The target is an HNH domain-containing protein.

Target sequence: MAYKDLSKRREAHKRYYLKNKQLYRQKNIRRKKLLIDFVISLKQKPCMDCGVKYPHYVMDFDHRDRKTKLASINRMINFHSYATKKILEEIEKCDLICSNCHRIRTYCGVV

Starting minibinder: SPEEEFDEEILKMAKKILEPVVPYLGLDKKKVIEEIEKAKNAEELLYVASKYDDELYLFAKVFFRRAEQQENQ

Here is the predicted structure of the unmutated complex.
Amino acid sequence: MAYKDLSKRREAHKRYYLKNKQLYRQKNIRRKKLLIDFVISLKQKPCMDCGVKYPHYVMDFDHRDRKTKLASINRMINFHSYATKKILEEIEKCDLICSNCHRIRTYCGVV
Amino acid sequence: SPEEEFDEEILKMAKKILEPVVPYLGLDKKKVIEEIEKAKNAEELLYVASKYDDELYLFAKVFFRRAEQQENQ
């Protein structure tokens, strides 16, 4: 293989790598936005404990059983290594409650 | 009744949430979204989702979990 042929192969591989990296990044950005929007929509529902509707940024996902917790929902969404199915299954382990009820559960030891 | 109004509001929210998931999963937007909009209750919407895609169904199932718990569980 002539040196010029090896250089052409390196440049072709680099272009292919950069193109695929950009496509992969765009897909991850779209998926993250979809999941964030879905979570915001879930948080439009009333608190399970008090029944009051709050803005989404007041609402928490509280894991019913700490022993089965993989990670917080927000952390799982921000790391692209978690499959969408895994994130949805983790949400199913949680109760949707407002920040006040979440603090009350923590202090009173309600699991 | 307040429970029926709550169920109707939740159904409307579920449809709004599921519609952007349809194109994300690569499903036929026209066909699937039309069937989503026609659903009259949670059971029908869950059926439509399960008919087309297991992940679409999981999105719907996660959303309706509280409503099912209030009525039957």

All structures and binding outcomes here are computed, and it would take experiments to confirm them.

I'm tempted to drop the variant with aspartate in place of the binder's Tyr24 and threonine in place of Phe63. Would I miss a better binder? No, drop it; predicted binding falls below the baseline, the best design so far. Asp24 still meets target Leu34 but loses Arg31. Thr63 only grazes target Leu42 and gives up the packing and backbone hydrogen bond with Lys45. Either missing ring could be responsible.

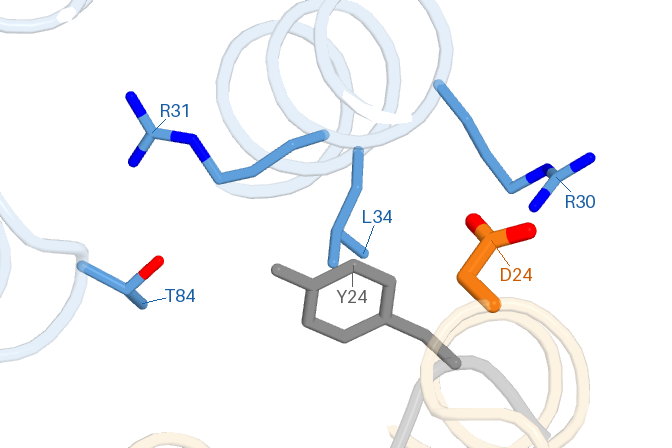
Aspartate (orange) in place of Tyr24 (gray), with target Arg30, Arg31 and Leu34 (blue). Only one of the repeated predictions is pictured each time, with dashes for its possible hydrogen bonds; the text counts only contacts that most of the models share.

True or false: with glutamine in place of Ile10 and tyrosine in place of Val21, the binder falls behind the baseline. False; it is predicted to bind about as well. Gln10 has less contact with target Lys45, while Tyr21 gains hydrogen bonds to the backbone of target Leu34 and Leu35. The changes may cancel, and neither is kept.

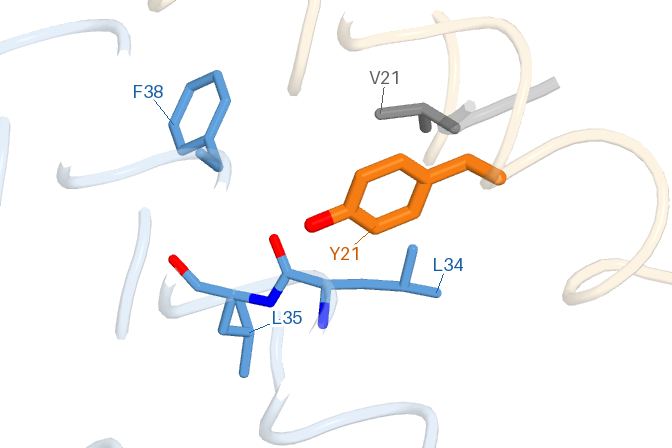
Tyrosine in place of Val21, with target Leu34, Leu35 and Phe38.

Could you help me understand how leucine in place of both Phe59 and Arg66 affects recognition? Predicted recognition suffers badly. In the baseline, Phe59 nestles among target Leu35, Phe38, Thr84 and Leu88, and Arg66 meets target Met48. The variant cannot be placed reliably, but leucine may be too small for the ring's largely hydrophobic patch.

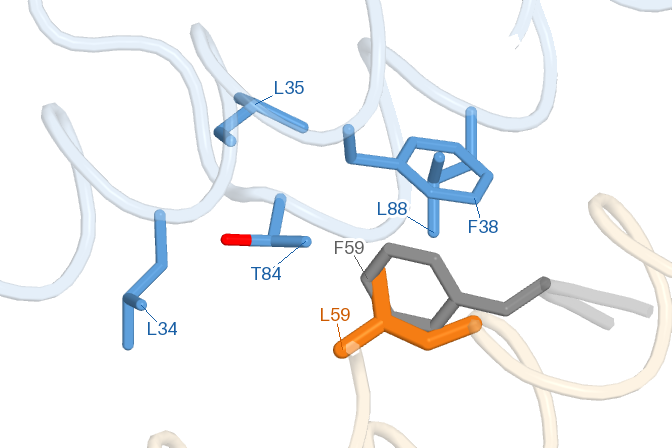
Leucine in place of Phe59, with target Leu35, Phe38, Thr84 and Leu88.

Does the variant with tryptophan in place of Leu58 and threonine in place of Val62 bind more tightly than the baseline? No; modelled binding is weaker. Trp58 retains target Lys85 but loses Leu88. Thr62 hydrogen-bonds to target Glu92 but loses Leu42 and Ile91, so the polar gain seems not to repay the lost packing.

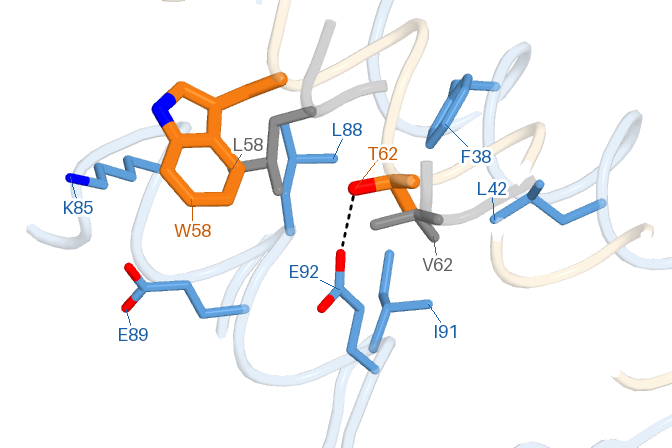
Tryptophan in place of Leu58 and threonine in place of Val62, with target Lys85, Leu88 and Glu92.

Is aspartate in place of Glu55 harmful or helpful? Neither, by prediction, and the baseline stays. The shorter side chain leaves target Thr84 and just brushes Lys85. Its negative charge, which it retains, may matter more than its reach.

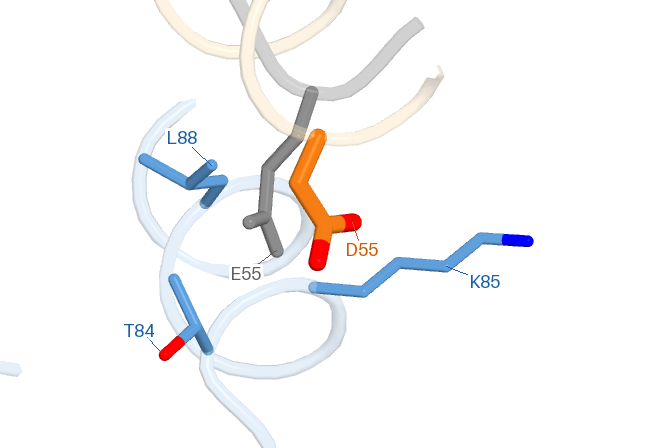
Aspartate in place of Glu55, with target Thr84, Lys85 and Leu88.

If I drop the variant with valine in place of Ile17 and alanine in place of Gln69, do I miss a better binder? Yes, keep it; it is predicted to bind better and becomes the baseline. Val17 holds target Phe38 but loses Ser41, and Ala69 gives up a faint contact with target Met48. These contacts do not explain the gain.

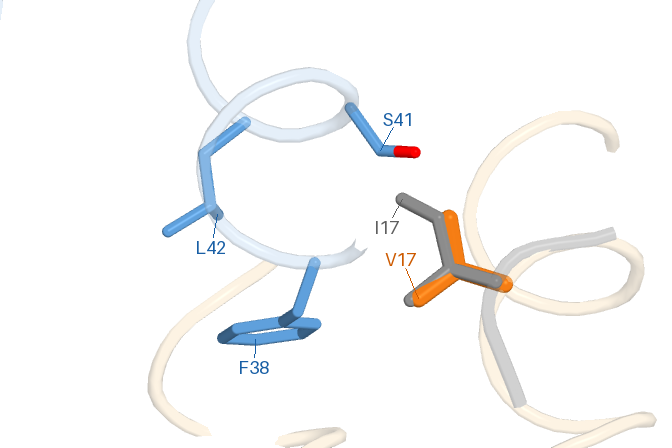
Valine in place of Ile17, with target Phe38, Ser41 and Leu42.

True or false: with isoleucine in place of Arg66, the binder no longer matches the baseline. False; predicted binding improves, and the swap is carried forward. Arg66 only skims target Met48, whereas Ile66 settles against target Leu42 and Ile91, which probably suit a branched hydrocarbon. The binder's Gln70 also gains contacts, although its Phe6, Glu9 and Ile10 lose some.

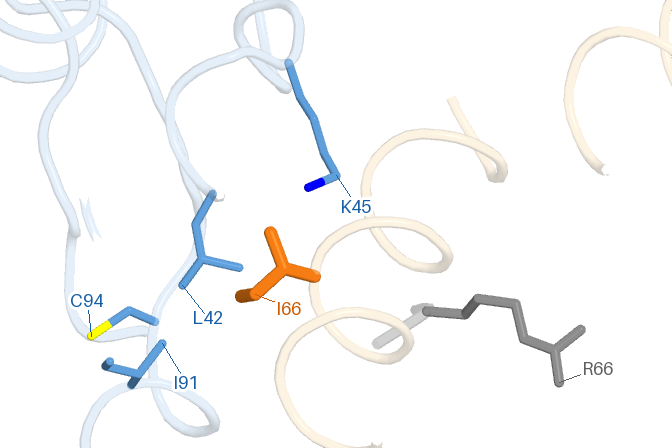
Isoleucine in place of Arg66, with the old binder overlaid on the new pose beside target Leu42 and Ile91.

I wonder what lysine in place of Gln73 does to recognition. In the prediction it looks essentially the same, so Gln73 stays. Lysine still lies against target Met48 but loses the hydrogen bonds to the backbone of target Cys47 and Met48, suggesting that these bonds at the binder's tip contribute little.

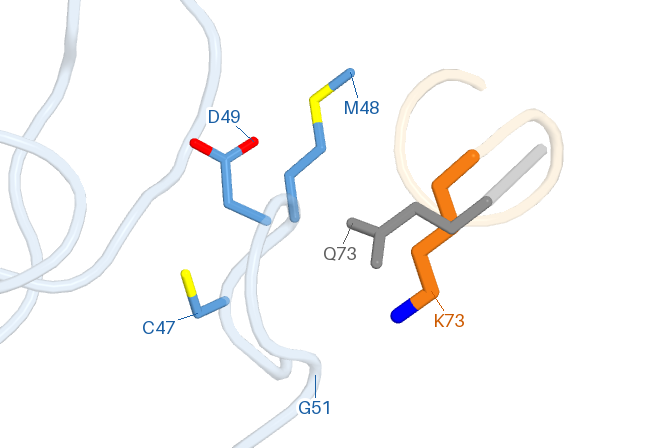
Lysine in place of Gln73, with target Cys47 and Met48.

Does the variant with arginine in place of Glu55 and tyrosine in place of Ile66 bind more tightly? No; computed binding is far weaker. With no dependable pose, the cause is uncertain. Arginine reverses a charge near target Lys85, and tyrosine may crowd the spot where isoleucine meets target Leu42 and Ile91.

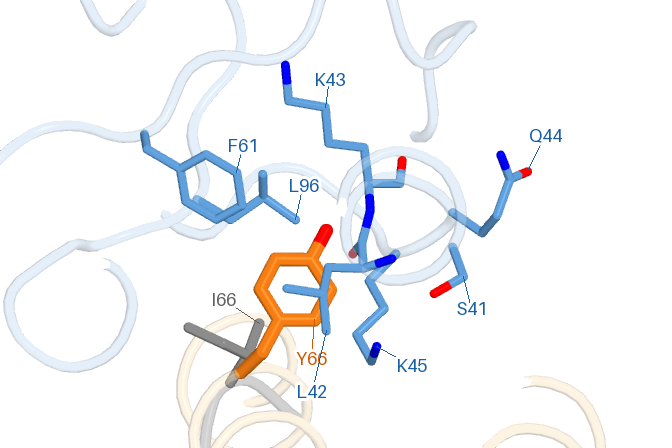
Tyrosine in place of Ile66, overlaid on the baseline pose with target Leu42, Lys45 and Leu96.

Is glycine in place of Ile10, with serine in place of Phe63, harmful or helpful? Harmful, by prediction. Gly10 loses an already faint contact with target Lys45, and small, polar Ser63 scarcely reaches target Leu42, where the ring rests in the baseline. Lost packing is a plausible cause, though glycine may also loosen its helix.

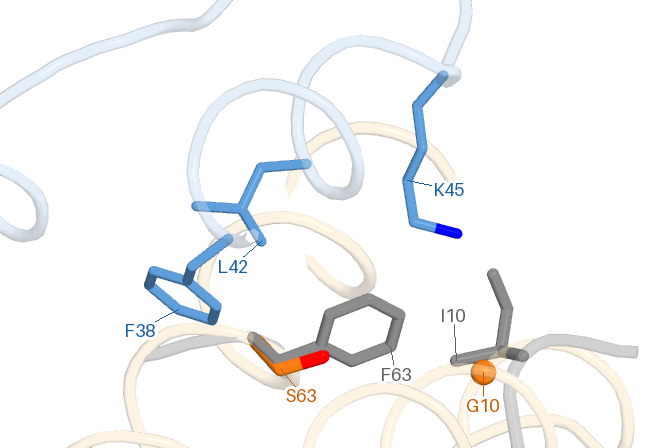
Glycine in place of Ile10 and serine in place of Phe63, with target Phe38, Leu42 and Lys45.

I'm tempted to drop isoleucine in place of Pro23, paired with leucine in place of Glu55. Would I miss a better binder? No; predicted binding declines sharply. In the baseline, Pro23 hardly meets target Arg30, and Glu55 rests on target Thr84. The new contacts are unknown, but removing the acid is again a suspect.

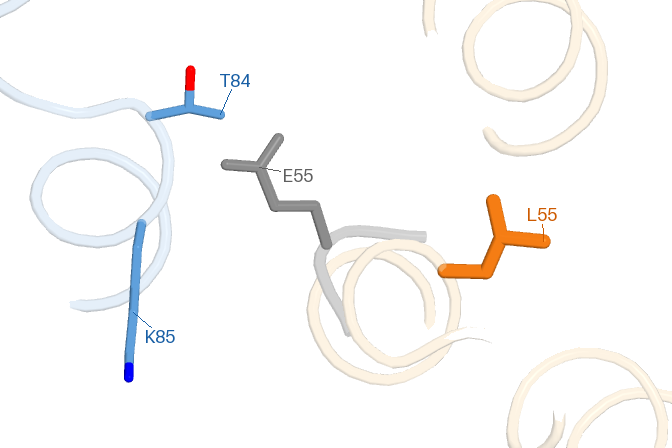
Leucine in place of Glu55, overlaid on the baseline pose with target Thr84 and Lys85.

True or false: with phenylalanine in place of Val17 and glutamate in place of Tyr24, the binder falls behind the baseline. True; it is predicted to bind far less well. Phe17 still meets target Phe38. Glu24 trades broad packing across target Arg30, Arg31 and Leu34 for a salt bridge to Arg30. That may be a poor exchange, or Phe17 may be too bulky.

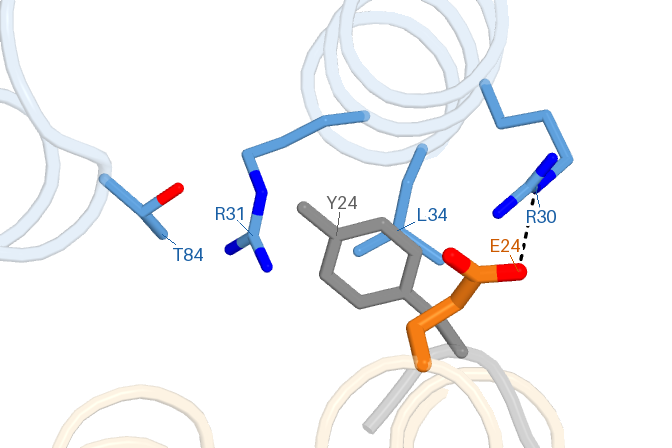
Glutamate in place of Tyr24, with target Arg30, Arg31 and Leu34.

Could you explain how arginine in place of both Lys61 and Ala67 affects recognition? Predicted recognition improves, and both swaps join the baseline. Arg61 preserves the salt bridge to target Glu92, against which the binder's Arg65 now packs. Arg67 exchanges alanine's contact with target Lys45 for a hydrogen bond to the backbone of target Gln44. Arginine's reach may help at either site.

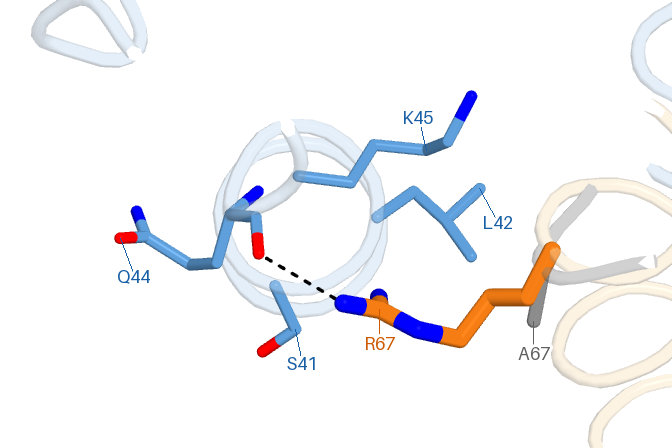
Arginine in place of Ala67, with target Gln44 and Lys45.

Does the variant with valine in place of both Pro20 and Phe59 bind more tightly? No; expected binding is much weaker. No trustworthy pose emerges. Like leucine before it, valine may underfill the patch around target Phe38 and Leu88, although Pro20's contact with target Leu34 could matter too.

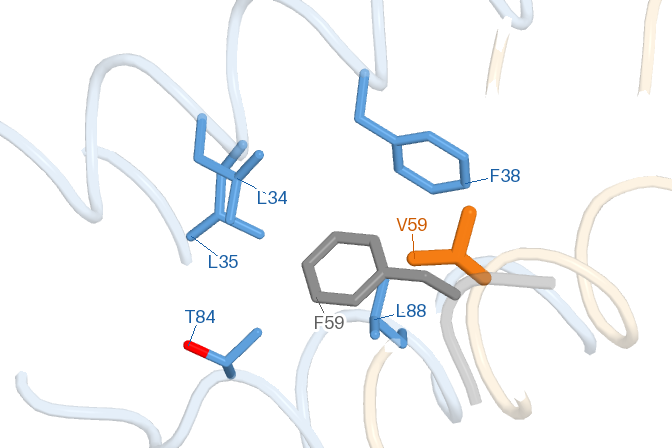
Valine in place of Phe59, with target Leu35, Phe38 and Leu88.

Is lysine in place of Glu55, with phenylalanine in place of Arg61, harmful or helpful? Very harmful, by prediction. The binder's placement is uncertain, but phenylalanine cannot form arginine's salt bridge to target Glu92, and Lys55 could be repelled by target Lys85.

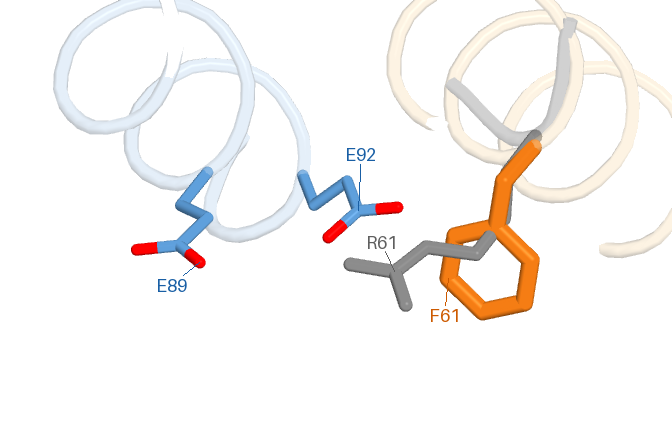
Phenylalanine in place of Arg61, overlaid on the baseline pose with target Glu89 and Glu92.

Suppose I drop the variant with tyrosine in place of Pro20 and methionine in place of Phe63. Do I miss a better binder? No; modelled binding declines. Tyr20 keeps target Leu34 and adds hydrogen bonds to target Lys33 and Asp37. Met63 keeps target Leu42, adding Phe38 and a backbone hydrogen bond to Lys45. Losses elsewhere may outweigh these gains: Tyr24 leaves target Arg31, and Arg67 releases target Gln44.

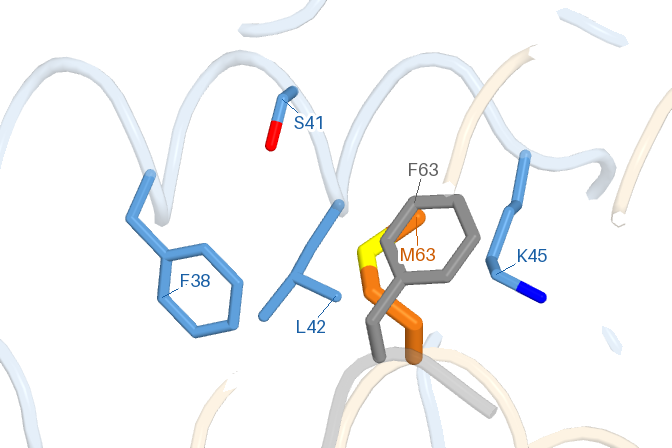
Methionine in place of Phe63, with target Phe38, Leu42 and Lys45.

True or false: with tryptophan in place of Leu58 and methionine in place of Phe63, the binder no longer does as well as the baseline. True; it is predicted to bind less well. Trp58 adds target Glu89 to leucine's contacts, and Met63 repeats its gains. However, Val62 and Arg65 lose interactions with target Glu92, and Ile66 leaves target Ile91, suggesting that the helix sits less snugly.

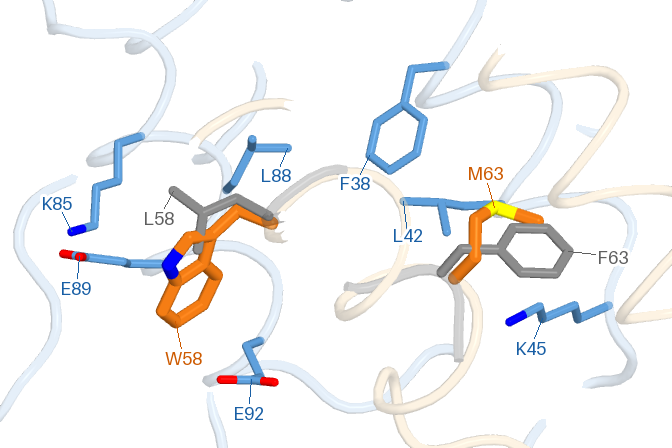
Tryptophan in place of Leu58 and methionine in place of Phe63, with target Phe38, Leu42, Leu88 and Glu89.

I wonder how leucine in place of Val21 and methionine in place of Gln70 affect recognition. Predicted recognition suffers. Though larger than valine, Leu21 makes less contact with target Leu34. Met70 lies against target Met48, giving up glutamine's hydrogen bond to target Lys45. The binder's Pro20, Ile66 and Arg67 also lose contacts, so the cost may be spread out.

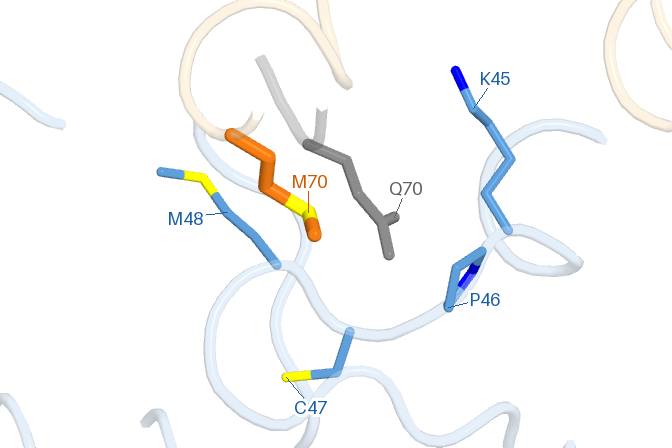
Methionine in place of Gln70, with target Lys45 and Met48.

Does the variant with glutamine in place of Arg67 and threonine in place of Gln70 bind more tightly? No; computed binding is essentially unchanged, and the baseline stays. The shorter side chains lose the hydrogen bonds to target Gln44 and Lys45. Possibly in compensation, Phe63 reaches target Phe38 and Ile66 gains a backbone hydrogen bond to target Lys45.

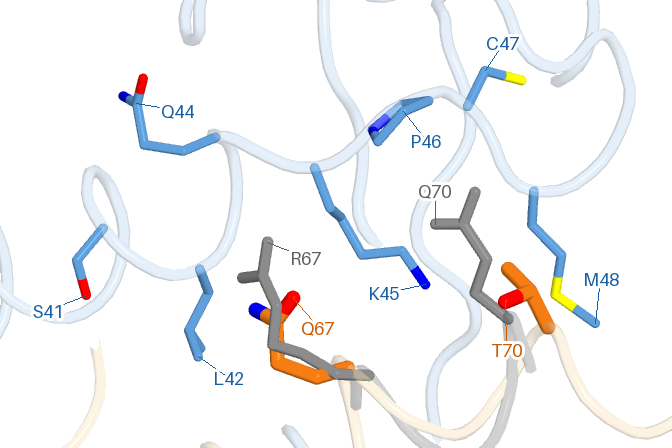
Glutamine in place of Arg67 and threonine in place of Gln70, with target Leu42, Gln44 and Lys45.

The best design overall carries Val17, Arg61, Ile66, Arg67 and Ala69, and is predicted to bind far better than the starting binder.

Final sequence: SPEEEFDEEILKMAKKVLEPVVPYLGLDKKKVIEEIEKAKNAEELLYVASKYDDELYLFARVFFRIREAQENQ

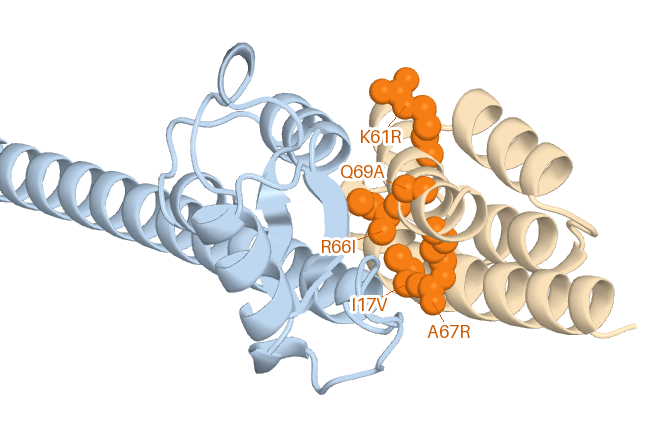
The final complex, with the target pale blue, the binder pale orange and the changed side chains as orange spheres.

The predictions favor a binder helix that lays hydrophobic side chains across target Phe38, Leu42, Leu88 and Ile91: leucine at 58, phenylalanine at 59 and 63, valine at 62 and isoleucine at 66. Only that isoleucine improves predicted binding as a lone swap, while the case for the others rests on paired swaps. On the binder's first helix, compact Val17, Pro20 and Val21 and aromatic Tyr24 cover the target from Arg30 to Phe38.

Around this core, the predictions favor an acid at binder position 55, near target Thr84 and Lys85, and positive side chains at 61 and 65, facing target Glu92. Binder positions 67, 70 and 73 tolerate the other polar residues tried. The swaps to avoid appear to be those that remove the rings at 24, 59 or 63, put large aromatics at 58 or 66, make 62 polar, or take away the acid at 55.